The target is a rhodanese domain-containing protein from Pseudomonadota.

Target sequence: MSCFHRLHVELMGKSNPQVCGVSRLTAEPISIGARQAWSLMQAETSAKLIDTRSTVEYVMIGHPQGAVHIPWQDDPDWACNPRFTEDIQSLIADDEDKTDGGHSPPILLICRCGERSLEAGKRLMADGLENVYNVESGFEGPLDDKRQRSSVSGWRFDGLPWQQF

Starting nanobody, numbered sequentially along the chain: QVQLQESGGGLVQAGGSLRLSCAASGTTVSTNAMGWYRQAPGKEREFVATILRGGSTYYADSVKGRFTISRDNAKNTVYLQMNSLKPEDTAVYYCAVLIEGPRRKMYWGQGTQVTVSS

Predicted structure:
């Protein structure tokens, strides 16, 4: 509930939000804090930070420095991205000089406050990817009791590098 | 090679209007997210407006209701119609494109100066 807010619903239009059919019981991505994710990116040059938010969030709100934008749900229909796993696999393949004998690089998923990226991470794991992390509290973090973000937790709360464009 | 060329800036009195144009080459405006950003002296560059490939538009609160982003796909050009201009709108205005694909990259134009006097 603290992740969800009225603006997200309005950006998705009149359609009700839908869980994208990643059923289970299946394994979840590893939970990681934003500071830990940043430290991992500094220690592991092969690590990929994936911003799974919509295009409008990426361009309008801003995004983590170094993030590759691969949306989980986006304008115009807000359907789950059917190419999500394939696009991430392509990203990994294009970065061949950072593979170390076939080991999977860390894949760090981030959204607004951790909910969409958790769902996206379950999709990757169901499709056989390993070494998948979900950044707790996301980029903006949850709403506080004054309906403000970035006041409790998240990438921006932690003071980590980010940019508007 | 992606290139964006802004035009239409200038000096205008408060309350006036300007239309900025952004001619694109090396990419197609209809298949990418296009946007306008601005940078006032001594300030960080800030978001103004975007038009997504599906045609949806979004605006910064400070310009909502006064500015309109649009595109002409045949001319491969994006526009920013700026009405009811205020001195606070004085800035260099930049066109930007976010290239669709697994490696989204943002490209910028050179900018066009808008000065609102009052």

Every structure and binding outcome here is computed rather than measured.

The first round is K105→D in the nanobody's CDR3, and the predicted effect is reduced affinity. K105 has no stable contact with the target, yet with aspartate there the complex can't be modelled with confidence. The contacts don't explain this, and the starting design remains the current lead.

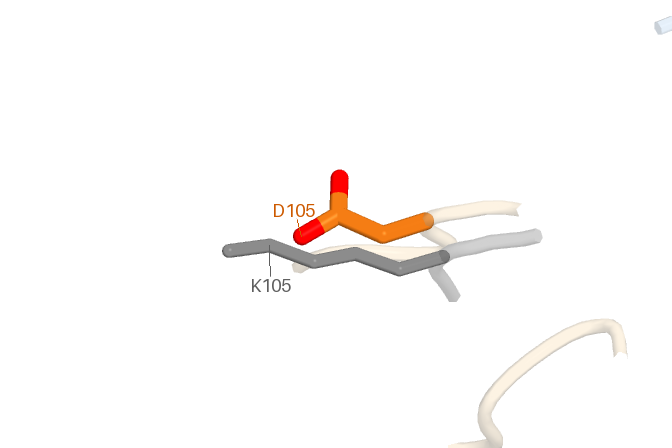
K105→D, with no target residue near enough to draw; close-ups show the old side chain in gray, the new one in orange and target residues in blue. Here and below, any dashes link polar atoms that lie close in one sampled model; the text follows the consensus of the predictions, so the two can differ.

With R104→E installed next door, the nanobody is predicted to be an inferior binder. The arginine hydrogen-bonds to the target's T55 and to both the side chain and backbone of H69, while resting against H69 and P71. The variant has no reliable pose, plausibly because glutamate is shorter and can't donate those hydrogen bonds. R104 stays.

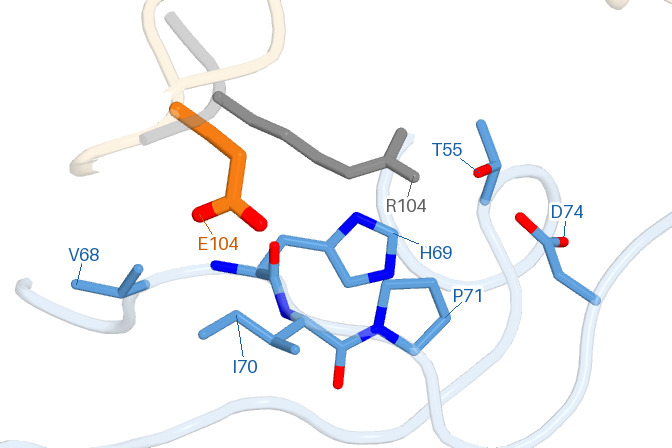
R104→E laid onto the earlier pose, near target T55, H69 and P71.

Y58→V, in CDR2, is expected to come out behind the current lead. The binder's tyrosine lies against target V56, and with valine the binding mode becomes uncertain. A small branched side chain may not reach far enough to cover that surface, so the swap is dropped.

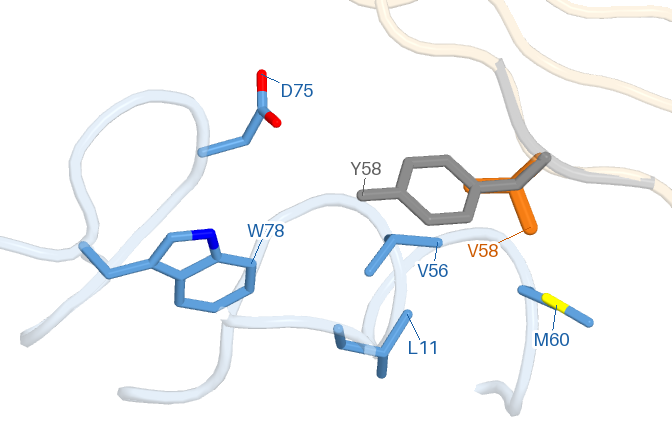
Y58→V laid onto the earlier pose, with target V56, M60 and W78.

T50→I, also in CDR2, is predicted to be strongly favorable for binding. Both residues touch target V59, but isoleucine offers it a larger, entirely nonpolar surface, which probably suits a valine better than threonine's hydroxyl does. The binder's Y58 also picks up target M60, while framework Y37 loses its hydrogen bond to the V59 backbone. This becomes the current lead.

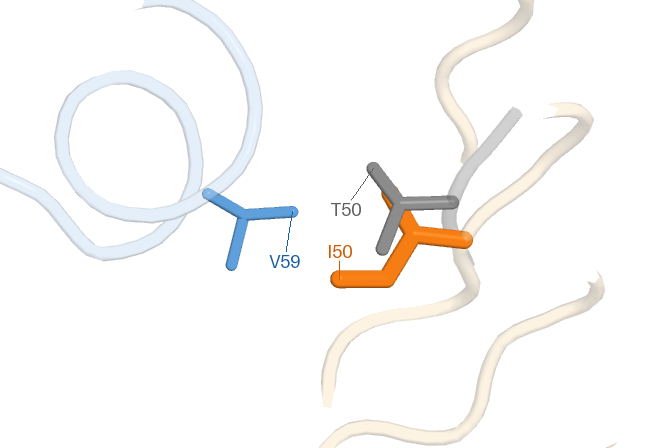
T50→I beside target V59.

For G54→D in CDR2, the prediction is a large loss of affinity. The glycine only grazes target P76, and the aspartate variant yields no dependable pose. A likely cause is repulsion from the target's neighboring D75. The swap is discarded.

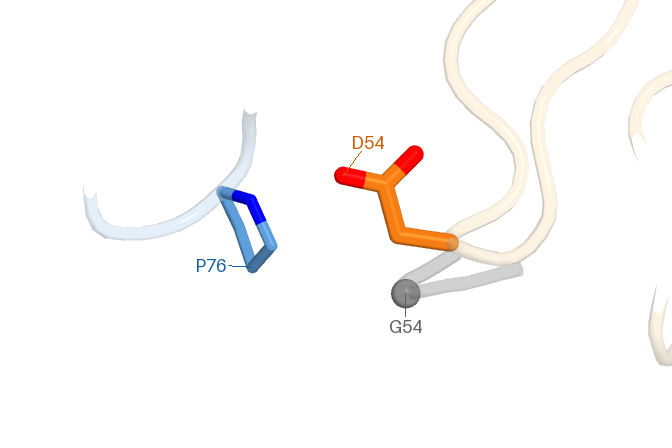
G54→D beside target P76.

With R103→D in CDR3, the model again gives a weaker binder. The arginine leans on target L91 and forms a salt bridge with D94, whereas aspartate holds no lasting contact. Putting a short acid opposite another acid presumably forfeits both the reach and the attraction, and R103 is kept.

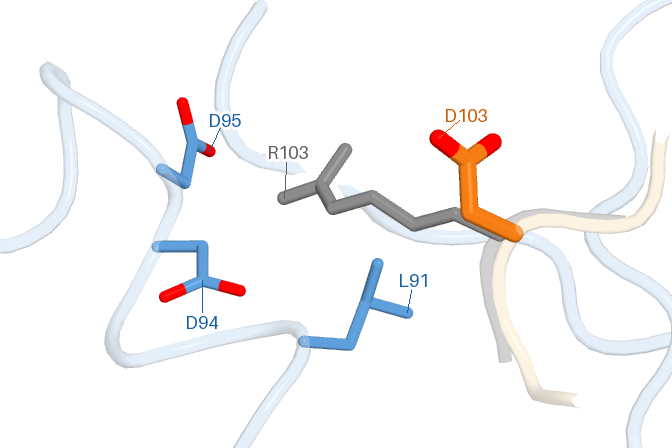
R103→D with target L91, D94 and D95.

K105→E should finish ahead of the current lead, going by the prediction. Neither residue has a persistent target contact, but the binder's P102 gains a backbone-to-backbone hydrogen bond with target H69, and R104 now lies against the target's Y58. The benefit looks indirect, perhaps through how CDR3 sits. Charge alone can't explain it, since aspartate here fared worse, though that was before I50 came in. E105 is carried forward alongside I50.

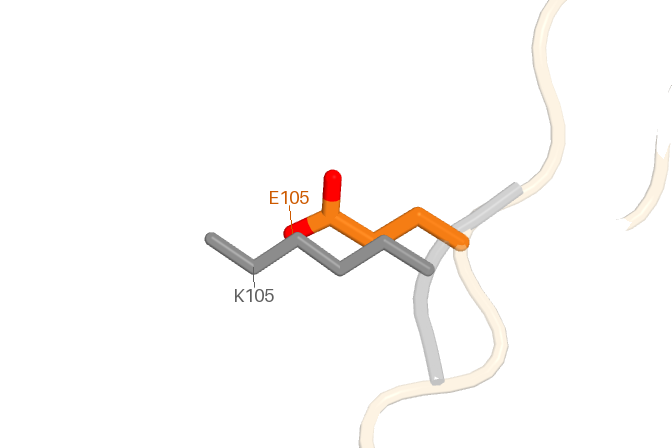
K105→E, with no target residue close enough to show.

Y58→R on the binder is computed to be unfavorable. Arginine still touches target V56 and M60, as the tyrosine does, and binder L52 gains contact with V56, but binder S56 loses its hydrogen bond to target D75. Taken with the valine result, this suggests the position prefers a broad aromatic ring, and length alone isn't enough. The tyrosine stays.

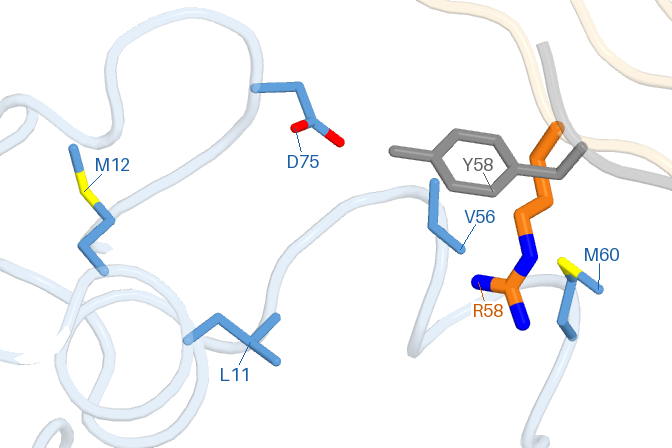
Y58→R with target V56, M60 and D75.

E100→L in CDR3 gets a prediction of lower affinity. The glutamate has no regular partner on the target, and leucine merely brushes T55. Meanwhile, binder P102 loses its hold on target H69 and I70, and R104 loses its hydrogen bond to T55. The swap seems to unsettle the loop for very little return, so it is left out.

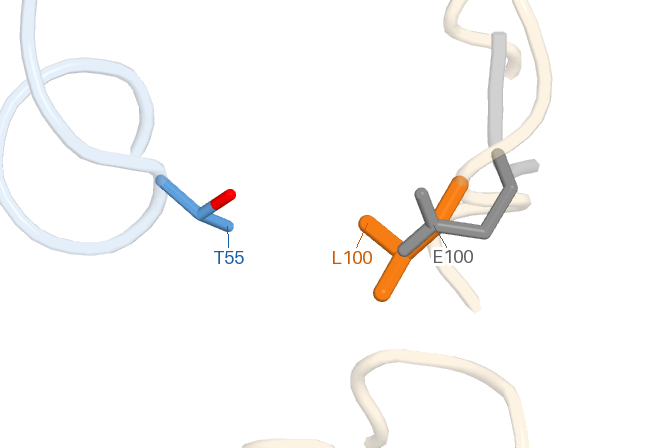
E100→L near target T55.

With R104→S installed, the nanobody is expected to bind far more weakly. Serine touches target H69 and hydrogen-bonds to its backbone, but gives up arginine's bonds to T55 and the H69 side chain, along with the contact to target Y58. Binder P102 also comes away from H69 and I70, and L98 from target F165. The long arginine appears to help seat much of CDR3, and the current lead is unchanged.

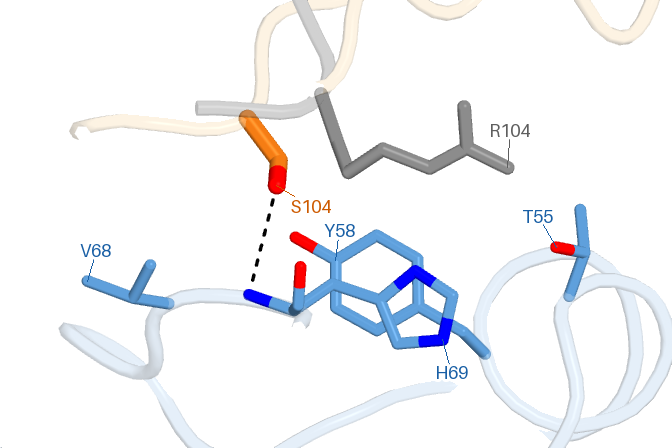
R104→S with target T55, Y58 and H69.

G54→S is predicted to come out ahead. The glycine has no consistent contact in the current lead, while serine hydrogen-bonds to target D75 and nestles against P76, although binder Y58 lets go of target M60. So there is room for a side chain here, and a neutral hydroxyl apparently satisfies the carboxylate that aspartate would repel. S54 joins I50 and E105 in the current lead.

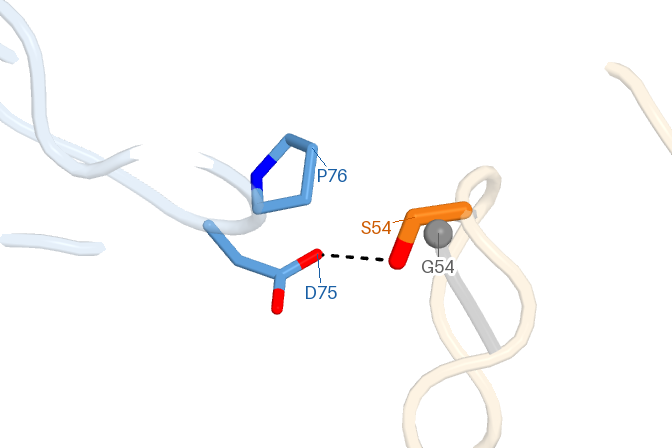
G54→S with target D75 and P76.

P102→K in CDR3 is modelled as unfavorable for binding. Proline sits against target I70 and makes the backbone hydrogen bond to H69; lysine trades both for a hydrogen bond to target S90. The rigid ring probably holds the backbone in the right shape for that pairing, and P102 is retained.

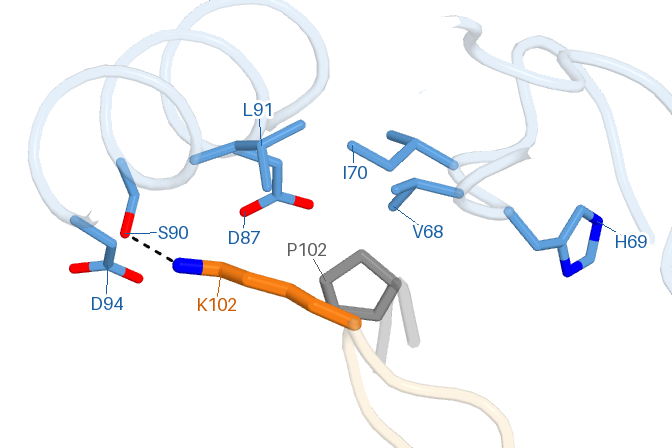
P102→K with target H69, I70 and S90.

For Y59→F in the binder's CDR2, the predicted affinity is about unchanged. Either ring makes only glancing contact with target M60, so the hydroxyl seems to matter little. The current lead keeps its tyrosine.

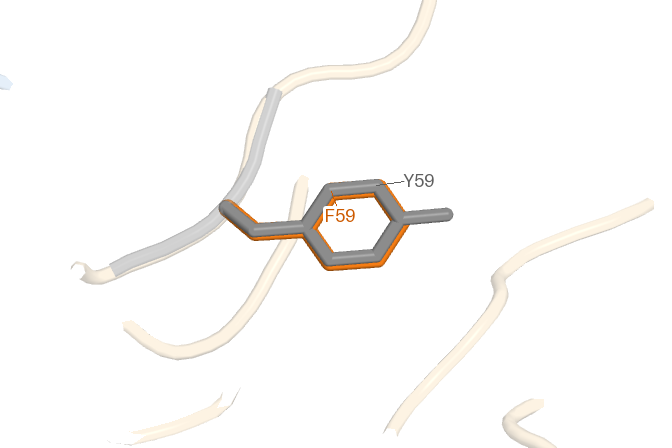
Y59→F, with no target residue within drawing range.

With L52→K in CDR2, the computed result is a much poorer binder. Leucine rests against target D75, so lysine might look like an easy salt bridge, but no trustworthy pose emerges. Binder S54 and S56 already hydrogen-bond to that aspartate, and leucine may supply a snug cover that a flexible, charged chain can't. L52 stays.

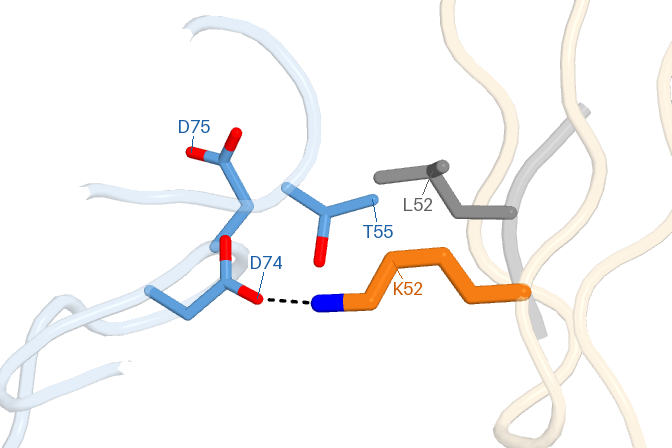
L52→K with target T55, D74 and D75.

R104→I is expected to fall behind the current lead. Isoleucine touches target Y58 and F165 but can't replace arginine's hydrogen bonds to T55 and H69. Binder L98 shifts from F165 to target V59, F47 and I50 both lose V59, and R103 gains a hydrogen bond to the backbone of target G66. Nonpolar contact doesn't seem to make up for arginine's long reach and donor groups, and the swap is not kept.

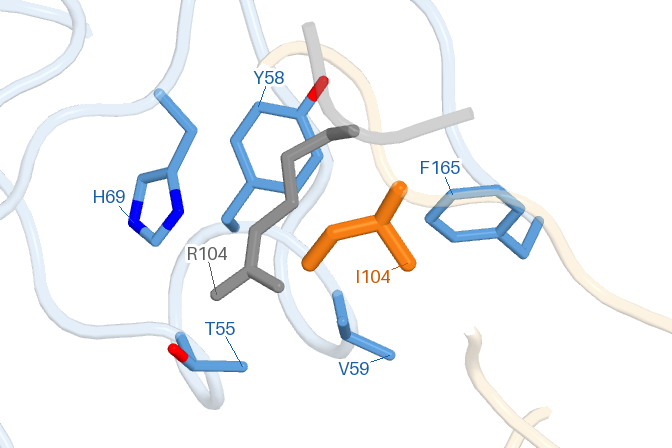
R104→I with target T55, Y58, H69 and F165.

The best design overall carries T50→I, G54→S and K105→E. It has a confidently modelled interface and is predicted to bind far better than the starting nanobody.

Final sequence: QVQLQESGGGLVQAGGSLRLSCAASGTTVSTNAMGWYRQAPGKEREFVAIILRSGSTYYADSVKGRFTISRDNAKNTVYLQMNSLKPEDTAVYYCAVLIEGPRREMYWGQGTQVTVSS

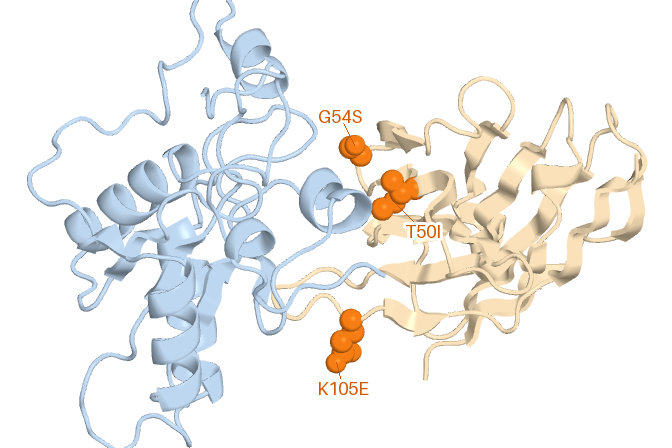
The final complex, with the target in pale blue, the binder in pale orange and the side chains that differ from the start as orange spheres.

For this target, the predictions favor nonpolar cover over V56, V59 and M60, supplied by the binder's aromatic Y58, aliphatic I50 and framework F47. Target F165 is met by binder Y37, L98, M106 and W108, though none of those was varied. Around target D75, they favor small neutral hydrogen-bond donors at binder positions 54 and 56, with leucine at 52.

In CDR3, they favor arginine at 104 to bridge target T55, Y58 and H69, and proline at 102 against H69 and I70. Glutamate is preferred at 100 and 105, apparently for indirect reasons. Arginine beats aspartate at 103, although its salt bridge is absent from the final model.

The swaps they argue against most are aspartate at 54, lysine at 52 and serine at 104. More broadly, avoid giving up R104, P102 or the ring at binder position 58, and don't assume that aspartate can stand in for glutamate at 105.